# Exploring a nanobody interface with ribosomal protein uL24

The target is large ribosomal subunit protein uL24 from Chlamydia pneumoniae.

Target sequence: MKKQNIRVGDKVFILAGNDKGKEGKVLSLTEDKVVVEGVNVRIKNIKRSQQNPKGKRISIEAPIHISNVRLTIAGEPAKLSVKVTEQGRELWQRRPDGTSQLYRLVRGKKG

Starting nanobody, numbered sequentially along its chain: EVQLVESGGGVVQPGGSLRLSCVASRIIVSLTSMAWYRQTPGNQRDWLATIWRSGAIMYADSVKGRFTVSRDNAKNTVYLQMNSLRPEDTALYYCRDSDRDYWGQGTLVTVSS

Predicted complex (target, then binder):
């Protein structure tokens, strides 16, 4: 699944690794990585600094590869198709009843 | 209180088949995401398959083509049909209500000569 089909706030299902079978909300994205709420949680020790003068241990979600997730919409694995238009890429969801609905327009560069 | 009760485990020879059942109470299996997992000693639970409300199903690569999930809404039951069983499929098998994170007690499957 390509990076441009997933945005912060989307729900995704984890397909591989120690957290496979989980679902969670996308917290952030990079080029080929995604951070998903409750997935790949690590303990991080924050050393003393100007911003954290006391130091701290926190739990934080570490990135996973975007190929290991599947977009879900309304609690279902998404069936998406892409139409390329002059305004960008249209993501169309095929619903279980066989109808299609525009899910998202992703703007892109011309040509 | 939600209860999930797995059954159908047992001892089977390599190449054999078993059908596991997960009978649910106090939830409706067609209104939640249901999943199958397995666990061997010393390892975390390993996801095998999920069936969503719509009937959409996804499988882990390790079992795709050999295991099949189905659902009988009238009996409030989810099934795992396991074919072409191998010794490495020996495990405690669990069903799960993935939306609410409820687990059954597990049913033991042993694949040995």
């Amino acid at each position: 699944m390509k990076k441009q089909n997933i945005r912060v706030g989307d729900k995704v299902f984890i397909l591989a690794g120690n957290d496979k079978g989980k679902e969670g909300k996308v917290l952030s994205l990079t080029e080929d990585k995604v951070v998903v709420e409750g997935v790949n949680v690590r303990i991080k020790n924050i050393k003393r600094s100007q911003q954290n003068p006391k130091g701290k241990r926190i739990s934080i979600e570490a990135p996973i590869h975007i190929s290991n997730v599947r977009l879900t919409i309304a609690g279902e694995p998404a069936k998406l198709s892409v139409k390329v238009t002059e305004q960008g890429r249209e993501l169309w969801q095929r619903r279980p009843d066989g109808t299609s609905q525009l899910y998202r327009l992703v703007r892109g560069k011309k040509g | 209180e939600v209860q999930l009760v797995e059954s159908g485990g047992g001892v089977v020879q390599p190449g054999g088949s078993l059908r596991l059942s997960c009978v649910a109470s106090r939830i409706i299996v067609s209104l939640t995401s249901m999943a199958w997992y397995r666990q061997t000693p010393g390892n975390q639970r390993d996801w095998l398959a999920t069936i969503w409300r719509s009937g959409a199903i996804m499988y882990a690569d390790s079992v795709k083509g050999r295991f099949t999930v189905s659902r009988d809404n009238a009996k409030n039951t989810v099934y795992l049909q396991m074919n072409s069983l191998r010794p490495e499929d020996t495990a405690l098998y669990y069903c799960r209500d993935s939306d609410r994170d409820y687990w059954g007690q597990g049913t033991l499957v042993t694949v040995s000569s």

All structures and outcomes here come from computational prediction, and none has been tested experimentally.

## 1. Ala56Trp

The nanobody's Ala56, in CDR2, rests against the target's Pro77. What happens when it becomes a bulky tryptophan?

Result: The substitution is predicted to be harmless but no improvement, so alanine stays. Tryptophan keeps Pro77 and reaches the target's Lys79 and Pro96, while the nanobody's Arg53 gains a backbone hydrogen bond to target Glu76. Extra contacts do not necessarily make a better design.

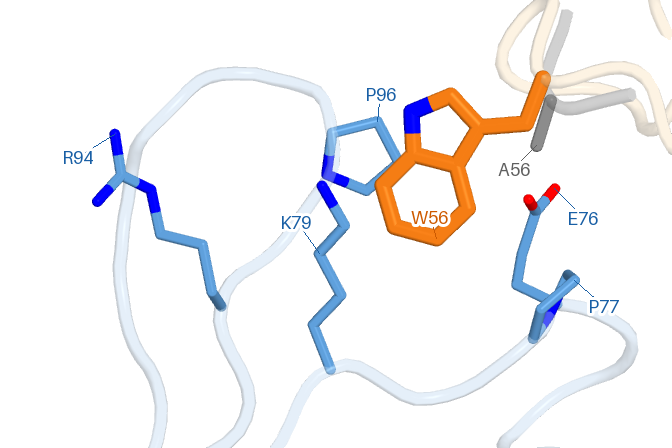
Ala56Trp near Glu76, Pro77, Lys79 and Pro96, with the old side chain gray, the new one orange and target residues blue. The close-ups each come from a single predicted structure, whose polar contacts are dashed; the text counts only contacts that most of the models share.

## 2. Trp52Asn

Trp52, in CDR2, lies against the target's Phe13, Glu76 and Pro77 and hydrogen bonds to the backbone of Gly75. How does a small, polar asparagine compare?

Result: It ranks far worse, and the calculation cannot place the nanobody reliably. Asparagine can form hydrogen bonds, but probably lacks the surface to span Phe13 and Pro77.

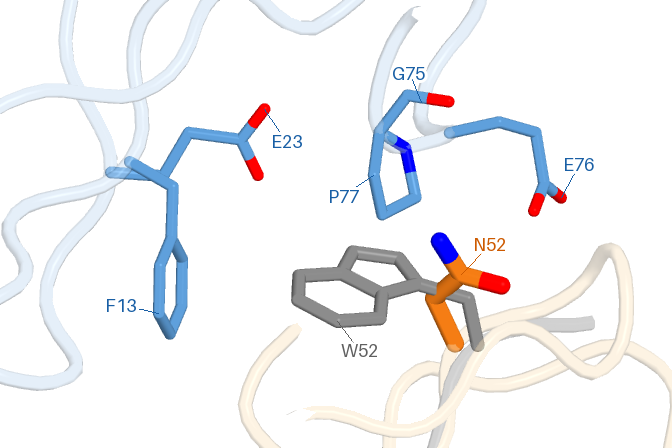
Trp52Asn laid onto the earlier pose, beside target Phe13, Gly75, Glu76 and Pro77.

## 3. Trp52Ile

Isoleucine is hydrophobic but has no ring. How does it fare in Trp52's place against the target's Phe13, Glu76 and Pro77?

Result: The calculation strongly disfavors it and finds no convincing binding arrangement. Hydrophobicity alone seems insufficient, which points to the size and flat shape of tryptophan.

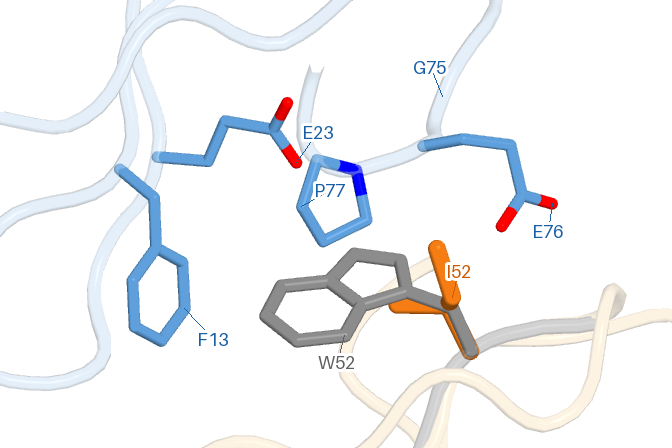
Trp52Ile superimposed on the earlier pose, with target Phe13, Gly75, Glu76 and Pro77.

## 4. Arg53Asp

Arg53, also in CDR2, forms a salt bridge with the target's Glu76 and a hydrogen bond to the backbone of Ala74. What does reversing its charge do?

Result: Aspartate is predicted to be very harmful, leaving no dependable model of the complex. It likely turns attraction to Glu76 into repulsion.

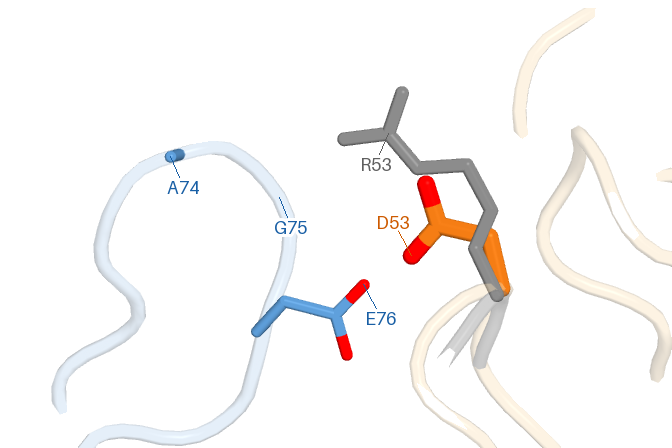
Arg53Asp laid onto the earlier pose, near target Ala74, Gly75 and Glu76.

## 5. Ser54Asn

The nanobody's Ser54, in CDR2, hydrogen bonds to the target's Glu76 and touches Pro96. How does the larger, still polar asparagine do?

Result: This variant ranks worse. Asparagine preserves both interactions and also packs against Glu76, so the contacts do not explain the decline.

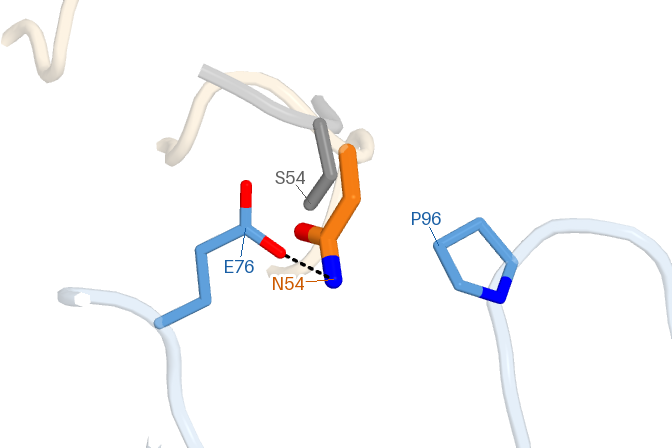
Ser54Asn beside target Glu76 and Pro96.

## 6. Arg53Leu

Arg53 engages the target's Ala74 and Glu76 through polar interactions. What if an uncharged, hydrophobic leucine replaces it?

Result: The change is expected to reduce affinity. Leucine only grazes Glu76, and the nanobody's Ala56 loses contact with target Pro77. Giving up a positive charge beside the glutamate is a plausible cause.

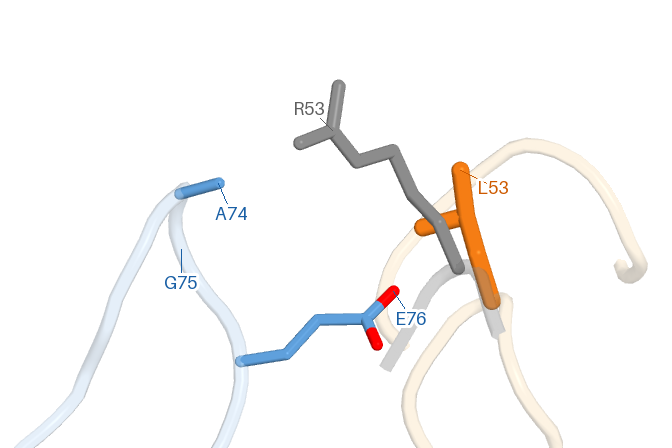
Arg53Leu with target Ala74, Gly75 and Glu76.

## 7. Ser54Ile

Ser54 offers a hydroxyl to the target's Glu76 and sits against Pro96. What is the effect of a branched, nonpolar isoleucine?

Result: Isoleucine is computed to be unfavorable. It packs against Glu76 and Pro96 but makes no hydrogen bond. That loss may contribute, although asparagine keeps the bond and also ranks worse.

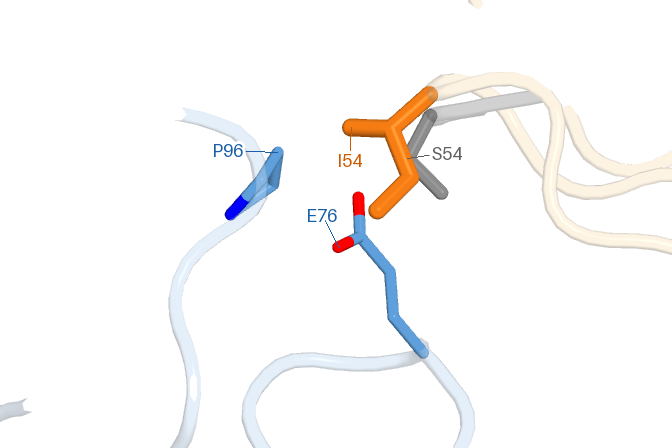
Ser54Ile next to target Glu76 and Pro96.

## 8. Arg53Tyr

Tyrosine offers a ring and a hydroxyl. How does it compare with Arg53, which bonds to the target's Ala74 and Glu76?

Result: The calculation disfavors it. Tyrosine leans on Ala74, without the salt bridge. The nanobody's Trp52 gains a hydrogen bond to target Glu23, but Ser54 loses Pro96 and Ala56 loses Pro77, suggesting that the loop sits differently.

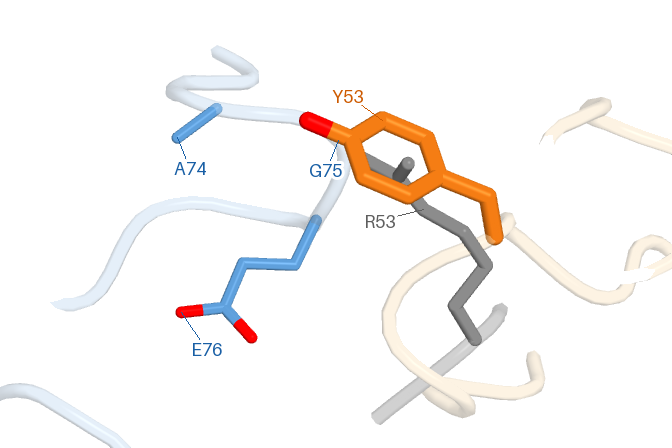
Arg53Tyr alongside target Ala74, Gly75 and Glu76.

## 9. Arg53Thr

Arg53 uses a long side chain to reach the target's Ala74 and Glu76. What happens with a short, polar threonine?

Result: Threonine ranks worse and makes no consistent contact with the target. Leucine, tyrosine and threonine differ widely in shape, so their shared lack of positive charge is the simplest explanation.

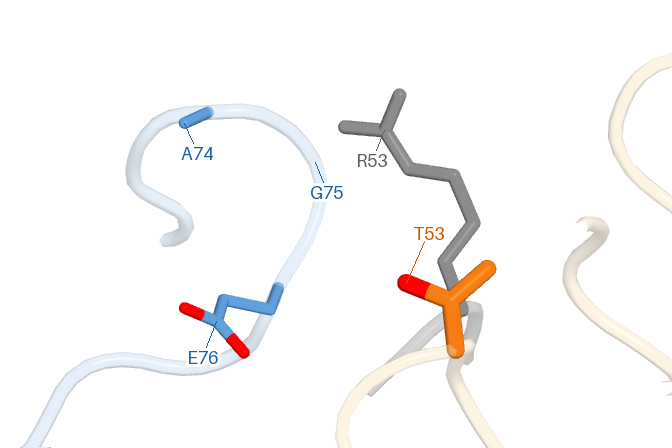
Arg53Thr near target Ala74, Gly75 and Glu76.

## 10. Thr50Glu

Thr50, in the nanobody's CDR2, just brushes the target's Phe13. How does a longer, negatively charged glutamate fare?

Result: It is computed to be highly unfavorable, and no trustworthy pose emerges. Glutamate would probably bury a charge beside the nonpolar ring of Phe13. Even a lightly touching position can be sensitive.

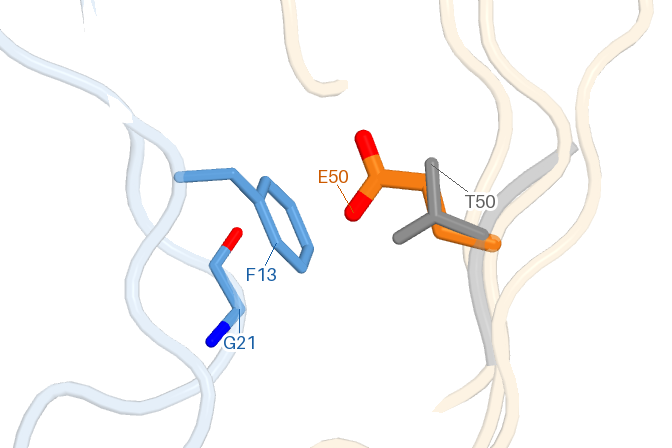
Thr50Glu laid onto the earlier pose, by target Phe13 and Gly21.

## 11. Ser54Leu

Ser54 contacts the target's Pro96 and hydrogen bonds to Glu76. What does leucine, an isomer of isoleucine, do here?

Result: Leucine is expected to enhance affinity, and this variant becomes the best design so far. Leu54 packs against Glu76 and Pro96 while hydrogen bonding to Glu76 through its own backbone. Leucine branches farther from the backbone than isoleucine, which may allow nonpolar packing and that bond together.

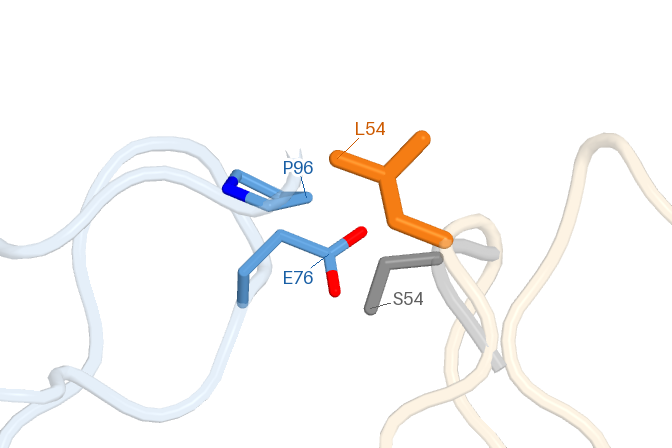
Ser54Leu with target Glu76 and Pro96.

## 12. Arg53Lys

In the design carrying Leu54, Arg53 still bonds to the target's Ala74 and Glu76. How does lysine, another positive residue, compare?

Result: The swap is predicted to be harmless, with no gain, so arginine stays. Lysine hardly contacts Glu76, yet avoids the penalty of the neutral residues. Positive charge nearby may matter more than a particular salt bridge.

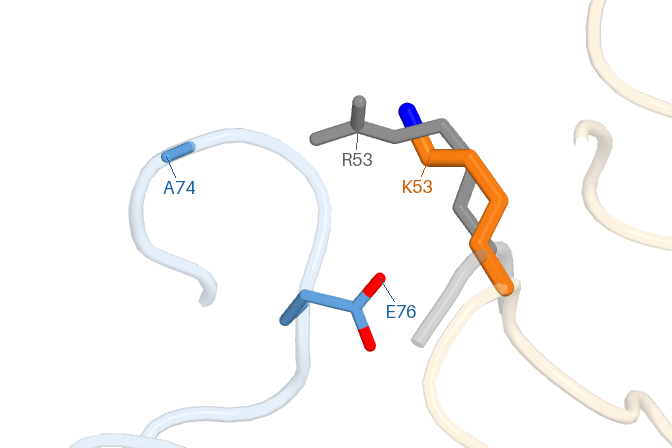
Arg53Lys near target Ala74 and Glu76.

## 13. Ser33Phe

Ser33, in the nanobody's CDR1, makes only faint contact with the target's Gly75. What does a phenylalanine ring do there?

Result: The variant ranks worse. Phe33 merely skims target Glu23, although the nanobody's Met58 picks up contact with Phe13. The ring apparently finds no nonpolar partner, but the contacts leave the cause uncertain.

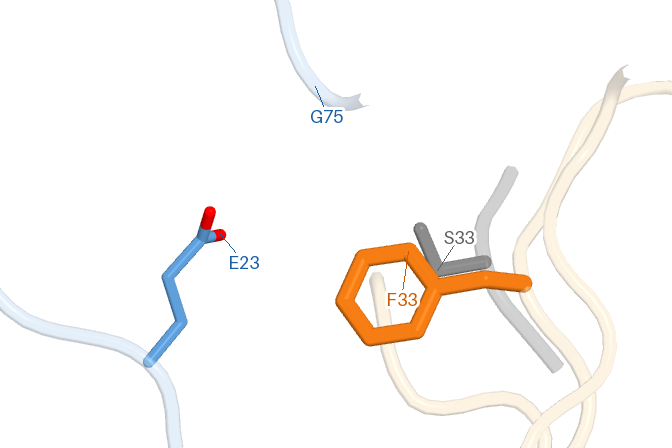
Ser33Phe beside target Glu23 and Gly75.

## 14. Trp52Leu

In the best design so far, Trp52 covers the target's Phe13, Glu76 and Pro77. How does leucine perform at this position?

Result: Leucine is strongly disfavored by the calculation, which cannot settle on a credible pose. As with asparagine and isoleucine, the smaller side chain probably cannot replace tryptophan's broad face.

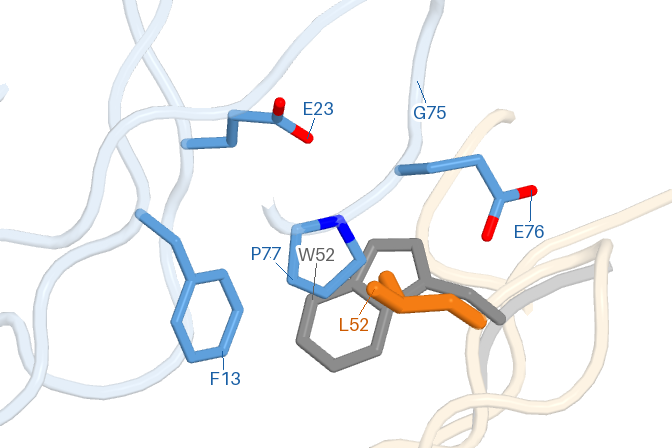
Trp52Leu superimposed on the earlier pose, with target Phe13, Gly75, Glu76 and Pro77.

## 15. Ala56Ser

The nanobody's Ala56 touches the target's Pro77. What follows from adding a hydroxyl to make it serine?

Result: Serine is predicted to be helpful and joins Leu54 in the best design so far. It keeps Pro77 and adds a hydrogen bond to Glu76, a likely source of the gain. The nanobody's Thr50 now packs against Phe13 and Trp52 against Gly75, hinting at a closer fit.

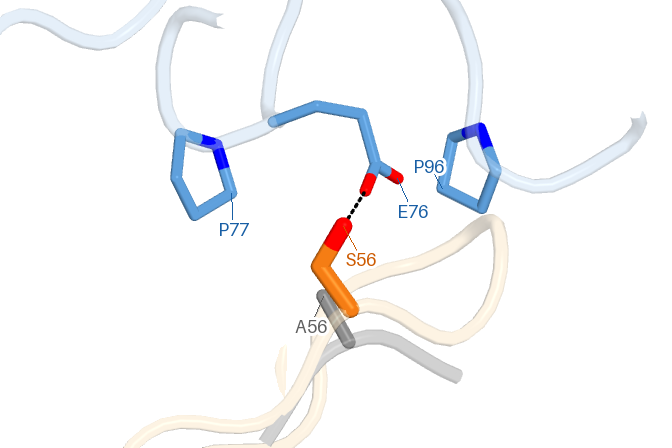
Ala56Ser among target Glu76, Pro77 and Pro96.

## 16. Met58Leu

Met58, in CDR2, lies against the target's Leu15 and Pro77. What changes with the shorter, branched leucine?

Result: The two rank about equally, and methionine is retained. Leucine keeps Pro77 and trades Leu15 for the target's Phe13 and Arg70. This patch seems to accept more than one hydrophobic shape.

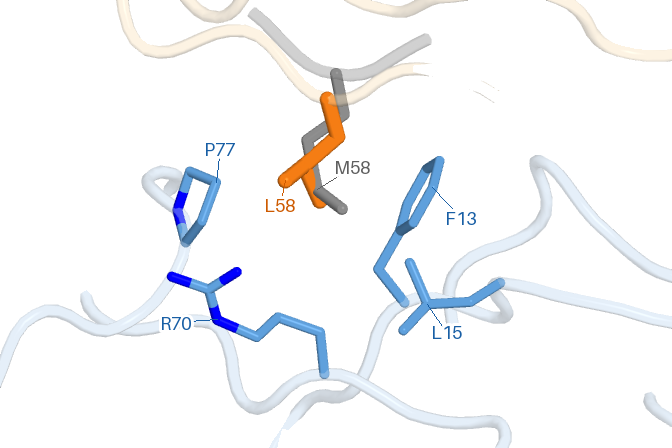
Met58Leu with target Phe13, Leu15, Arg70 and Pro77.

## 17. Ser56Gly

Ser56 hydrogen bonds to the target's Glu76 and rests on Pro77. What happens when glycine removes the side chain?

Result: Glycine is computed to be unfavorable. Its backbone hydrogen bonds to Glu76, but the Pro77 contact disappears. Alanine, tryptophan and serine all touch that proline, so lost packing is a likely cause, perhaps along with greater loop flexibility.

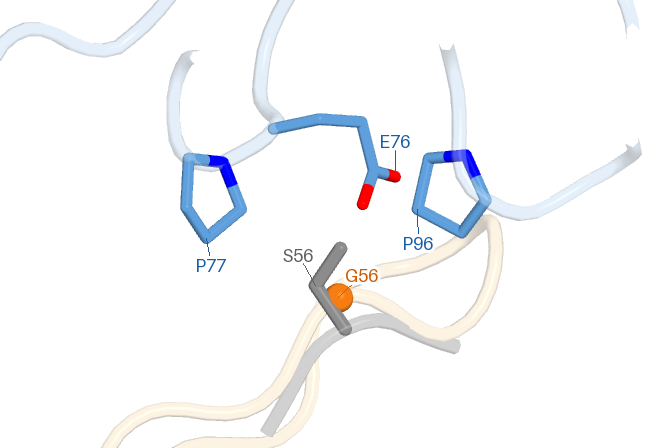
Ser56Gly near target Glu76, Pro77 and Pro96.

## 18. Arg53Lys

With Leu54 and Ser56 both present, Arg53's only steady contact is a hydrogen bond from its backbone to the target's Glu76. How does lysine fare in this setting?

Result: The calculation again has no clear preference, and arginine remains. Lysine makes only marginal contact with Glu76, which fits the idea that charge counts for more here than exact geometry.

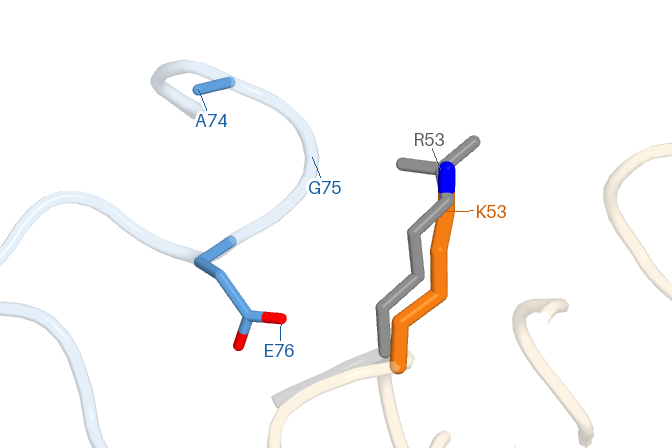
Arg53Lys beside target Ala74, Gly75 and Glu76.

## 19. Leu54Asp

Leu54 packs against the target's Glu76, Arg95 and Pro96, and its backbone hydrogen bonds to Glu76. What does aspartate do among these mixed charges?

Result: It ranks far worse, with no reliable placement of the nanobody. Repulsion from Glu76 and the loss of nonpolar packing probably outweigh any attraction to Arg95.

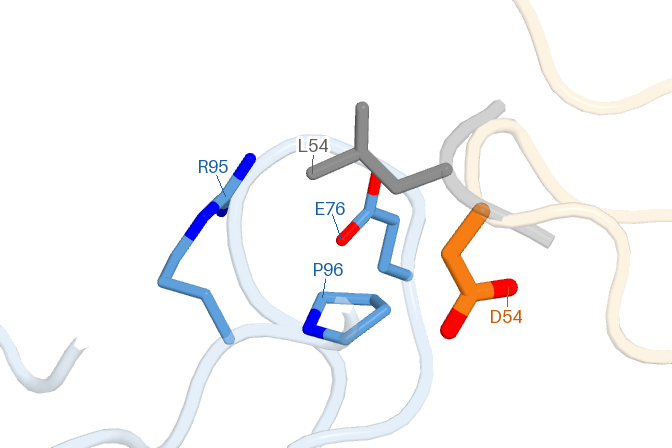
Leu54Asp laid onto the earlier pose, near target Glu76, Arg95 and Pro96.

## The best design

The best design overall carries Ser54Leu/Ala56Ser. It ranks far better than the starting nanobody, and its predicted interface is moderately confident.

Final sequence: EVQLVESGGGVVQPGGSLRLSCVASRIIVSLTSMAWYRQTPGNQRDWLATIWRLGSIMYADSVKGRFTVSRDNAKNTVYLQMNSLRPEDTALYYCRDSDRDYWGQGTLVTVSS

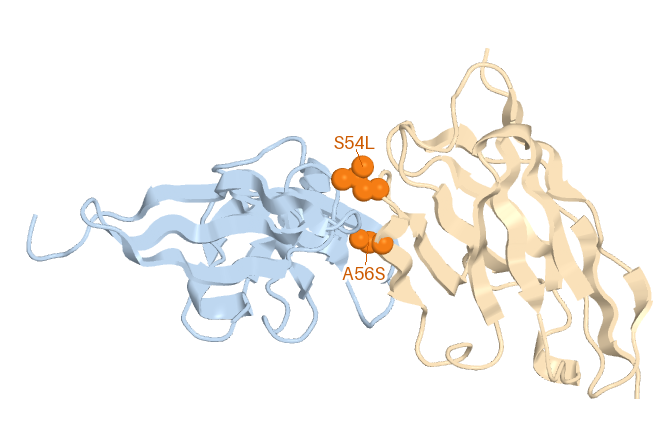
The final complex, with the target pale blue, the nanobody pale orange and the substituted side chains as orange spheres.

## What this target wants from a binder

The predictions favor a CDR2 that covers the target's Phe13 and the loop from Gly75 to Pro77. Tryptophan at nanobody position 52 spans both, and every smaller replacement tried is strongly disfavored.

Around the target's Glu76, the calculation prefers a positive residue at 53, either arginine or lysine. At 54 it favors leucine, which reaches Arg95 and Pro96, over serine, while isoleucine and asparagine fall below serine. At 56 it favors serine, which hydrogen bonds to Glu76 and touches Pro77. Position 58 accepts methionine or leucine against that same proline.

The nanobody's framework contributes too: Asp46 forms a salt bridge with target Lys20, and Trp47 packs against Phe13, Lys20 and Gly21. Neither is varied here, so their importance is untested.

Above all, the predictions argue against shrinking Trp52 or placing acidic residues at 50, 53 or 54. Neutral residues at 53, glycine at 56 and phenylalanine at 33 carry smaller but clear predicted costs.